The surface this nanobody covers on Centromere protein X, from Mesangiospermae, is one face of a helix and the loop that follows it, where glutamates lie among hydrophobic side chains. All structures and binding effects described here are computed rather than measured.

Target sequence: MLSTLSCQVGTGTSKKSRPTTANPSALRVSCELLRLFVTEAIERAAIIAEAEGINKIEPTHLERILPQLLLDF

Starting nanobody: QVQLVESGGGLVQAGGSLRLSCAASGSTESISSMGWYRQAPGKQRELVAAITSYRSTEYGDFVKGRFTISRGNAKNTVYLQMNSLSVEDTAVYYCAAFEFRRDYYYTEYWGQGTQVTVSS

In silico complex, binder last:
Amino acid sequence: MLSTLSCQVGTGTSKKSRPTTANPSALRVSCELLRLFVTEAIERAAIIAEAEGINKIEPTHLERILPQLLLDF
Amino acid sequence: QVQLVESGGGLVQAGGSLRLSCAASGSTESISSMGWYRQAPGKQRELVAAITSYRSTEYGDFVKGRFTISRGNAKNTVYLQMNSLSVEDTAVYYCAAFEFRRDYYYTEYWGQGTQVTVSS
């Protein structure tokens, strides 16, 4: 997942128009859930990193919080 | 830009309770998670309790259900209810807040600390 995920979703058509059956509201909700998940992951990882006296989030911090995070979603 | 003010520390007998409060002021609209860390003499600072933007909570292993973090009506205030205190809980307790900005940069803010002393 890119660290700069954007949840802005267009109205579903581009100039090479291929209509989508996906509801723009459904796409927006899905994107927002992803943003929520990433935000929680970062916040939980930072709490752990700070507890170790590390002012930087490392992959091992994410690995520690991910199992519980996945259960919570 | 953010100031954190702790209160509620003091002297208490073993088995007793204290409630710590922390209020953030200043540019608080971007505060994400907040929490409590403690440092006893000769020890490293350690997590006591923290609460995320979406109200998930995390506790240090030593807490074992004795402490509870909560958030007041304004998201810029947190409380720590500490029950069944023991001498080993004696430490300076620091409030911390994390600010996540665009592109997931974050800044950490710390209070000045409040002393908790548990006597036997």

Numbering is sequential along each chain, not by an antibody scheme. Residues belong to the binder unless marked as the target's. Each variant is made from, and compared with, the best design so far, called the parent.

## Variant 1: CDR1

The model says swapping S to K at both positions 32 and 33 greatly weakens the interface. In the parent, S32 rests on target E43, and S33 grazes target E43 and I47. Lysine might seem a good partner for glutamate, but two long chains may not fit here. No reliable pose emerges to test that idea.

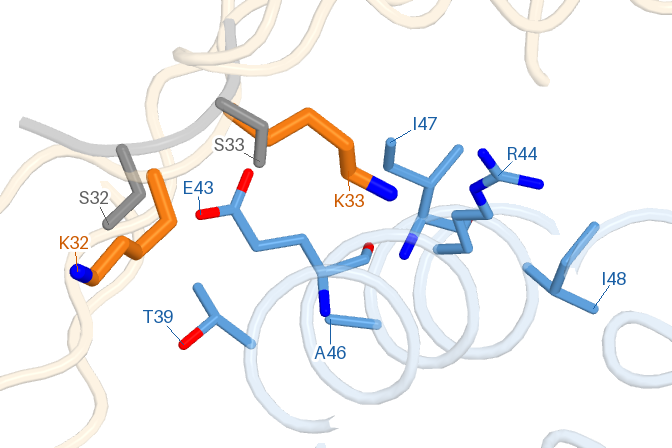
S to K at positions 32 and 33, overlaid on the parent's pose near target E43 and I47, with old side chains gray, new ones orange and target residues blue. Only one of the repeated predictions is pictured each time, with dashes for its possible hydrogen bonds; the description keeps to bonds found in a majority of the models.

## Variant 2: CDR2

Incorporating S to Y at position 53 and E to Y at position 58 is predicted to reduce affinity. S53 hydrogen-bonds to target E43 through both backbone and side chain, while E58 lies against target I47. The variant's placement is uncertain, but tyrosine probably cannot reproduce serine's short reach.

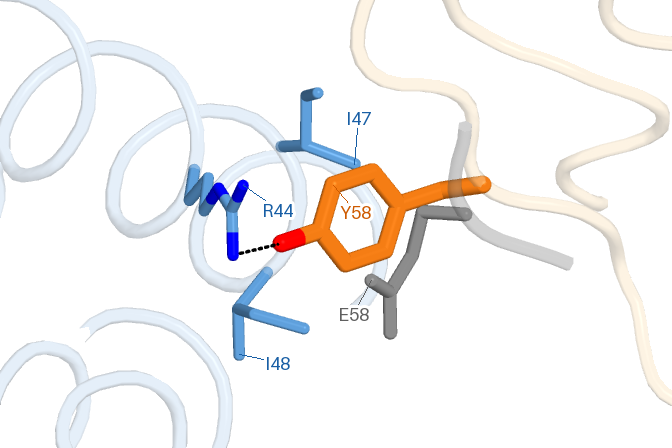
E to Y at position 58, near target R44, I47 and I48.

## Variant 3: CDR2

With A to F at position 50 and S to G at position 53 applied, predicted binding is sharply reduced. A50 sits against target I47, where a ring may be too bulky, and glycine removes the hydroxyl that bonds to target E43. Without a dependable pose, both explanations remain inferences.

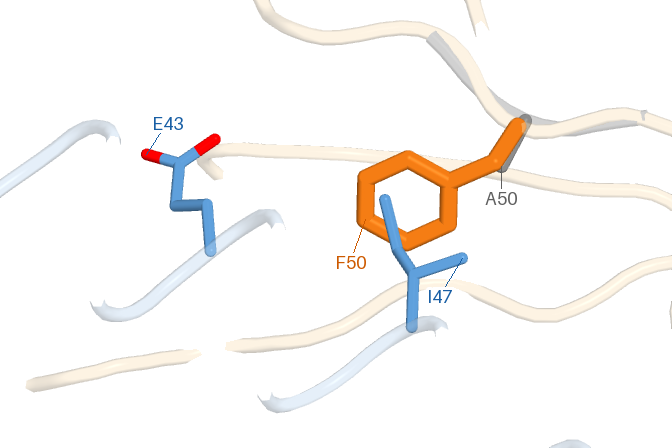
A to F at position 50, overlaid on the parent's pose near target E43 and I47.

## Variant 4: CDR1 and CDR2

The model says S to R at position 33 and T to E at position 52 severely weaken the interface. T52 hydrogen-bonds to target E40 and touches target E43, so a glutamate there likely meets repulsion. Arginine may also crowd position 33, though the new contacts are unresolved.

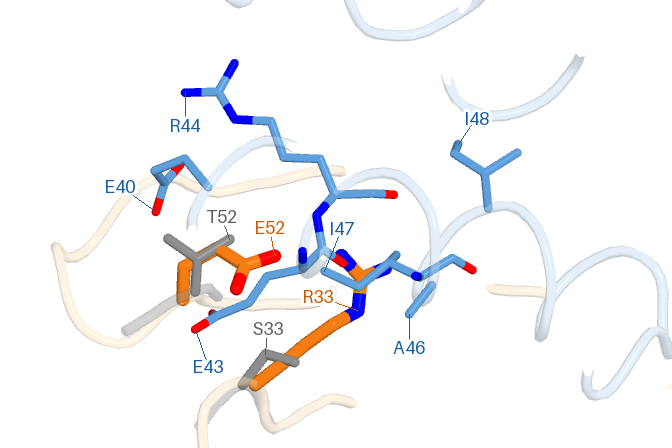
S to R at position 33 and T to E at position 52, overlaid on the parent's pose near target E40, E43 and I47.

## Variant 5: CDR2

Incorporating T to R at position 52 and S to D at position 56 is expected to cut affinity steeply. Both parent hydroxyls bond to target E40, and S56 also bonds to target R44. No convincing pose results, suggesting that charged groups substitute poorly in this compact network.

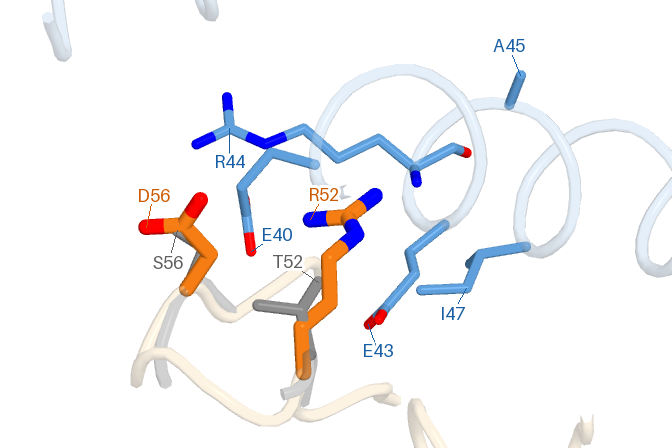
T to R at position 52 and S to D at position 56, overlaid on the parent's pose near target E40 and R44.

## Variant 6: CDR1 and CDR2

With S to N at position 32 and Y to R at position 54 applied, predicted binding is roughly maintained, and the parent stays. N32 keeps the contact with target E43. Y54 covers target L36, T39 and E40, whereas R54 only brushes target L36 and E40. Favorable charge may offset the lost packing.

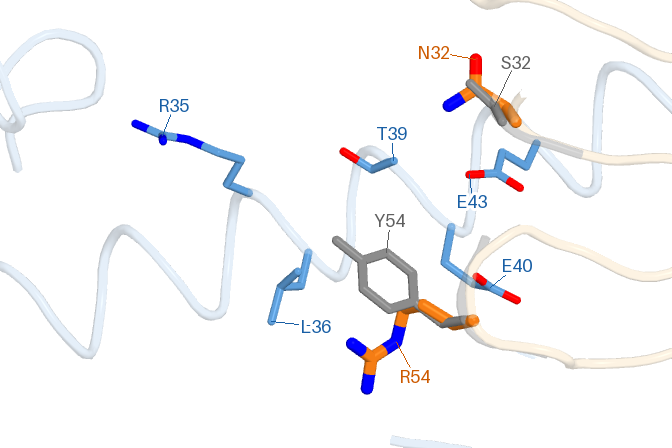
S to N at position 32 and Y to R at position 54, near target L36, E40 and E43.

## Variant 7: CDR1 and CDR3

The model says S to R at position 33 and Y to H at position 106 greatly weaken the interface. Y106 hydrogen-bonds to the backbone of target N55, which the shorter histidine may miss. The pose is uncertain, and R33, shared with variant 4, could equally be responsible.

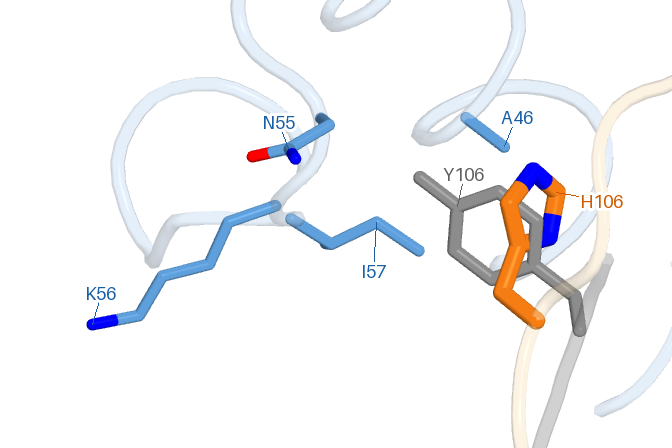
Y to H at position 106, overlaid on the parent's pose near target A46 and N55.

## Variant 8: CDR2 and CDR3

Incorporating S to R at position 53 and Y to E at position 106 is predicted to reduce affinity drastically. Serine's hydroxyl bond to target E43 is removed, and an acid replaces a ring near target E50. Either could hurt, and the model cannot place the variant reliably.

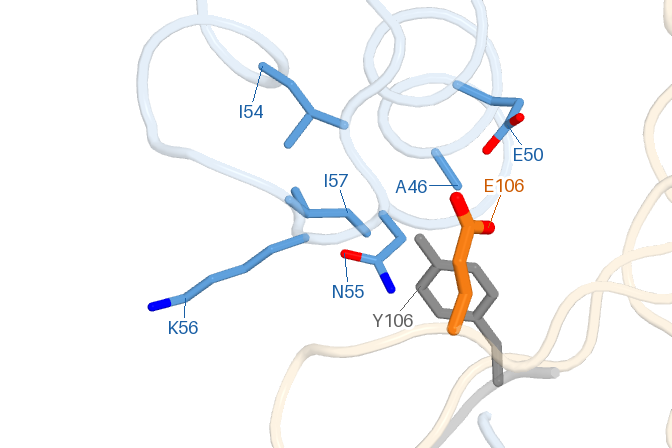
Y to E at position 106, near target A46, E50 and N55.

## Variant 9: CDR1 and CDR3

With S to V at position 33 and R to S at position 102 applied, predicted binding is enhanced, and this becomes the parent. Valine's compact, nonpolar branch settles against target E43 and I47, which serine scarcely reaches. Y106 also gains a backbone hydrogen bond to target N55. Position 102 has no stable target contact before or after, so valine is the likelier contributor, though it is not tested alone.

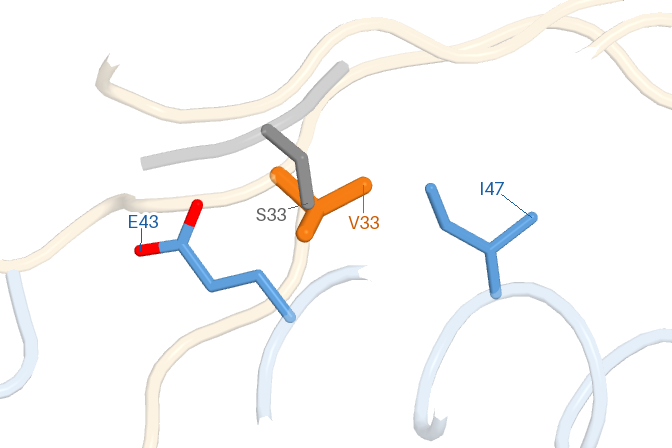
S to V at position 33, near target E43 and I47.

## Variant 10: CDR2 and CDR3

The model says A to W at position 50 and Y to K at position 106 severely weaken the interface. In this parent, Y106 lies against target A46 and N55 and bonds to the backbone of target A46, E50 and I54. Lysine lacks its ring and hydroxyl, while tryptophan may collide with target I47. No trustworthy pose is found.

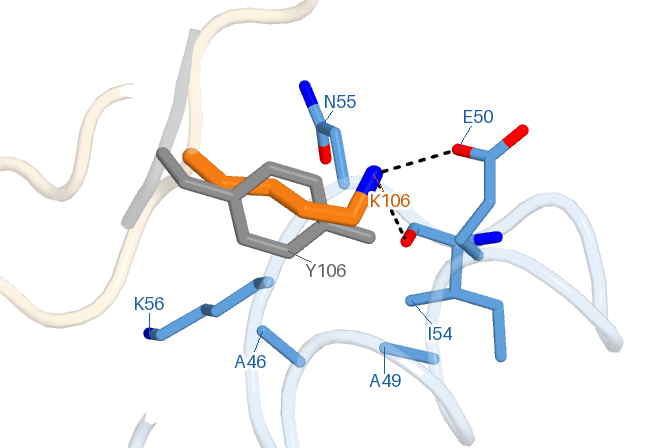
Y to K at position 106, near target A46, E50, I54 and N55.

## Variant 11: CDR1 and CDR3

Incorporating S to G at position 32 and Y to P at position 105 is expected to lower affinity sharply. S32 touches target E43, and Y105 leans on target K56. The new contacts are unknown, but glycine may loosen CDR1 and proline may distort CDR3.

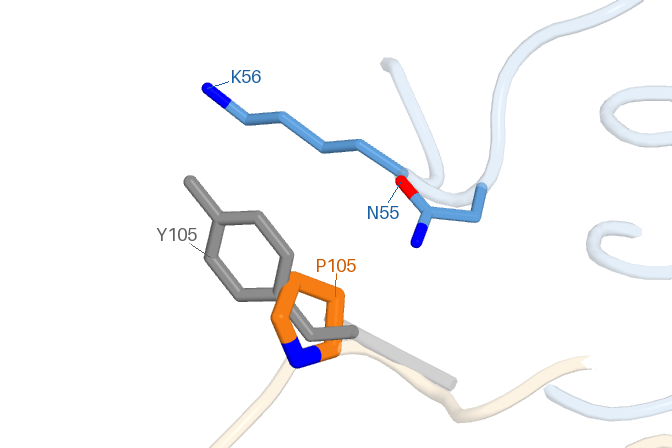
Y to P at position 105, overlaid on the parent's pose near target N55 and K56.

## Variant 12: CDR2

With T to Q at position 52 and Y to F at position 54 applied, predicted binding is reduced. Q52 bonds to target E40 and E43, but F54 loses touch with target E40, S32 leaves target E43, and S56 no longer bonds to target R44. New hydrogen bonds may not pay for disturbed neighbors.

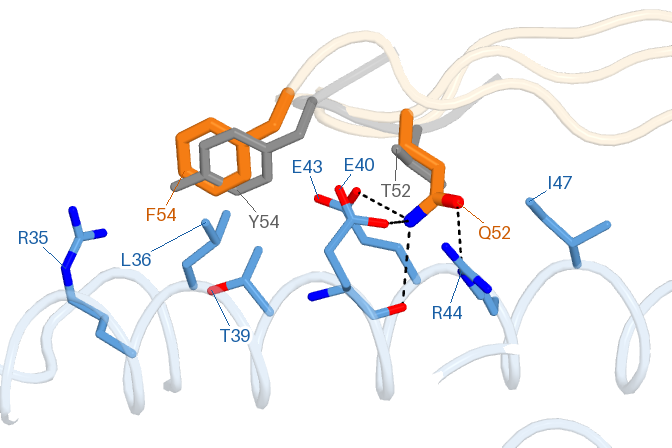
T to Q at position 52 and Y to F at position 54, near target L36, E40, E43 and R44.

## Variant 13: CDR3

The model says F to W at position 98 and Y to V at position 105 weaken the interface. W98 keeps target A46 and E50 and adds target I47, but framework residues L47 and W110 lose their contacts, perhaps displaced by the larger ring. V105 gives up target K56 and only skims target N55.

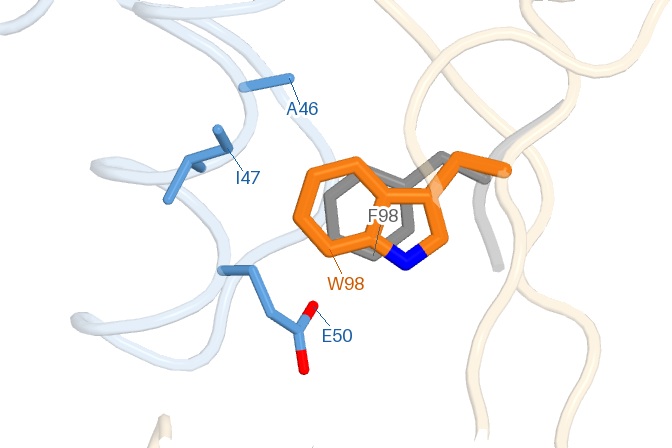
F to W at position 98, near target A46, I47 and E50.

## Variant 14: CDR3

Incorporating D to Y at position 103 and E to A at position 108 is predicted to boost affinity, and both swaps carry forward. D103 hardly reaches the target, whereas Y103 meets the hydrophobic target residues L2, L5 and I42. A108 removes a negative charge beside target E50. Added packing and eased repulsion could both help, despite Y106 losing one backbone bond to target N55.

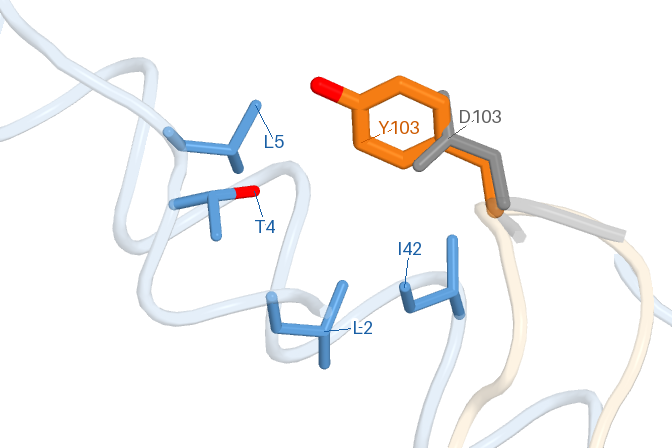
D to Y at position 103, near target L2, L5 and I42.

## Variant 15: CDR2 and CDR3

With Y to R at position 54 and Y to F at position 106 applied, predicted binding is enhanced, giving a new parent. F106 gives up the hydroxyl's bonds to target E50 and I54, keeps the backbone pairing with target N55, and adds contact with target A49. Y104 now meets target K56, while R54 retains only target L36. Since variant 6 carries R54 with little effect, a nonpolar ring at 106 is the likelier cause.

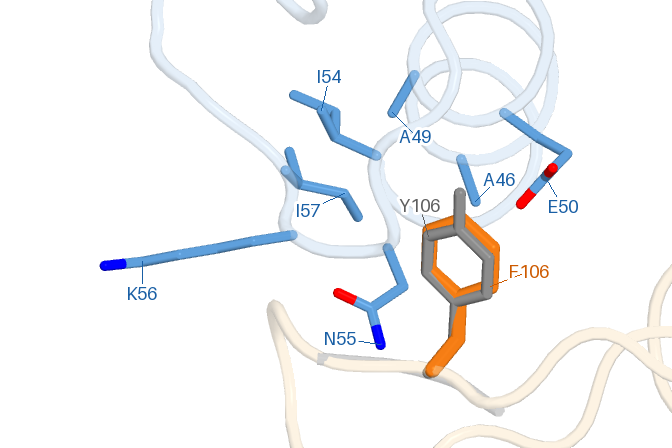
Y to F at position 106, near target A46, A49, E50 and N55.

## Variant 16: CDR3

The model says swapping F to Y at both positions 98 and 106 weakens the interface. Y98 keeps the same partners, and Y106 regains its hydroxyl bonds but loses target A49. Framework Y37 loses its bond to the backbone of target I47 and its contact with target A51. Accommodating the hydroxyls may shift the binder.

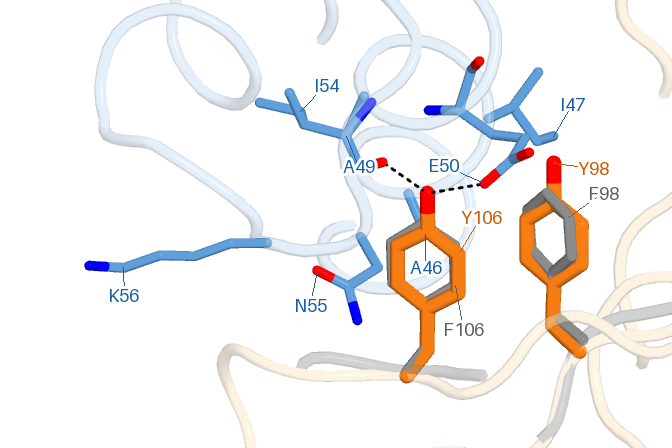
F to Y at positions 98 and 106, near target A46, I47, A49 and E50.

## Variant 17: CDR3

Incorporating F to Y at position 100 and Y to N at position 103 is expected to leave affinity about the same, so the parent stays. Y100 keeps target I42 but trades target E43 and A46 for L2, and N103 leaves target L5. F106 gains target I57 as Y104 loses target K56. These exchanges appear to balance.

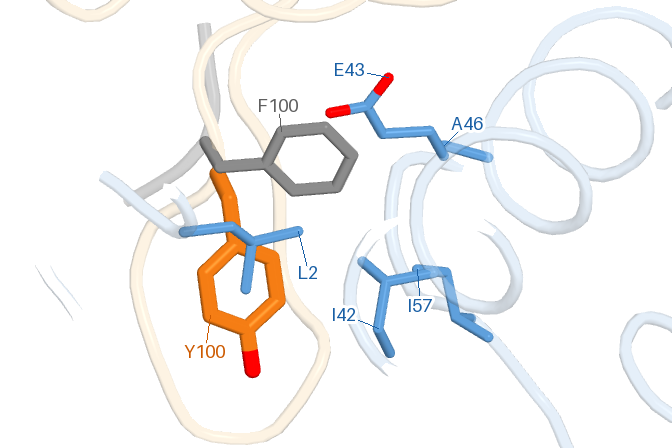
F to Y at position 100, near target L2, I42, E43 and A46.

## Variant 18: CDR2 and CDR3

With E to I at position 58 and F to L at position 98 applied, predicted binding is essentially maintained, and neither swap is kept. Position 58 moves from target I47 to R44, and the smaller L98 holds only target A46. New contacts from R45 and A108 to target E50 may compensate.

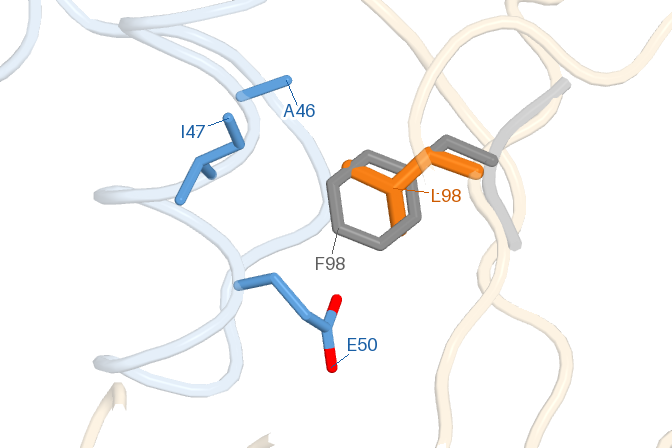
F to L at position 98, near target A46, I47 and E50.

## Variant 19: CDR2

The model says T to Y at position 52 and R to N at position 54 greatly weaken the interface. Y52 spreads over target E43, R44 and I47, while N54 leaves target L36 and takes over the bond to target E40. S56 loses its bond to target R44, and Y37 and E58 lose packing. Gains at F106, A108 and W110 apparently cannot offset this rearrangement.

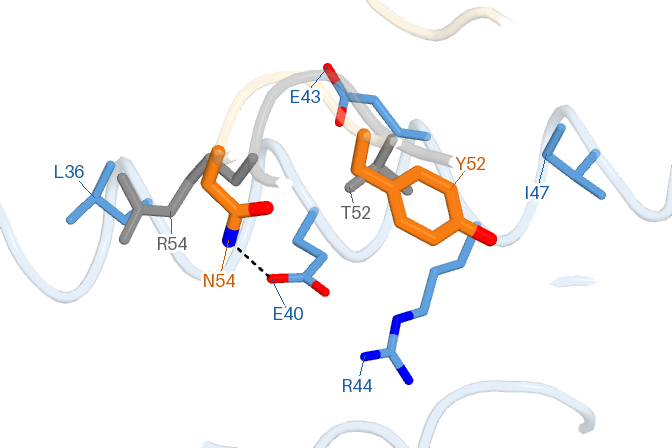
T to Y at position 52 and R to N at position 54, near target L36, E40, R44 and I47.

## The resulting design

Variant 15 is the best overall, with a confidently modelled interface and far better predicted binding than the start. It carries V33, R54, S102, Y103, F106 and A108.

Final sequence: QVQLVESGGGLVQAGGSLRLSCAASGSTESISVMGWYRQAPGKQRELVAAITSRRSTEYGDFVKGRFTISRGNAKNTVYLQMNSLSVEDTAVYYCAAFEFRSYYYFTAYWGQGTQVTVSS

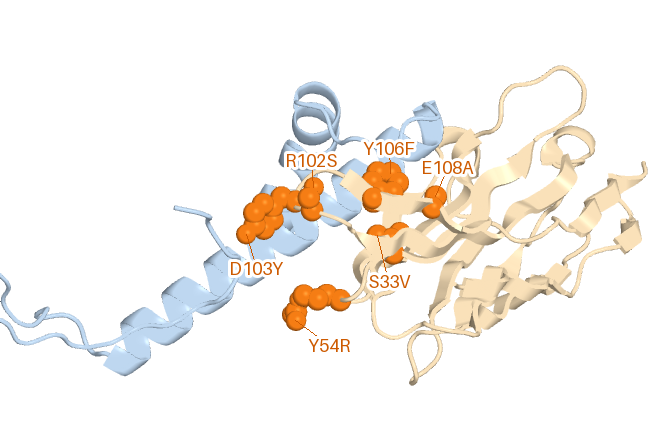
The final complex, with the target pale blue, the binder pale orange and side chains that differ from the start as orange spheres.

## What the target wants

Around target E40, E43 and R44, the predictions favor short hydrogen-bonding side chains: T52, S53 and S56. Against target I47 they favor the compact, nonpolar V33 and A50, supported by framework Y37 and L47.

In CDR3, they favor hydrophobic side chains along the helix at 98 and 100, and phenylalanine at 106 against target A46 and A49. The backbones of Y104 and F106 pair with target I57 and N55, and an uncharged residue seems preferable at 108, beside target E50. Positions 54, 58, 100 and 103 show some latitude.

Because every swap comes paired with another, these individual preferences are inferred. The predictions argue against bulk at 50, 52 and 53, long positive chains at 33, charge at 106, loss of the ring at 105, and extra hydrogen bonds that come at the cost of neighboring contacts.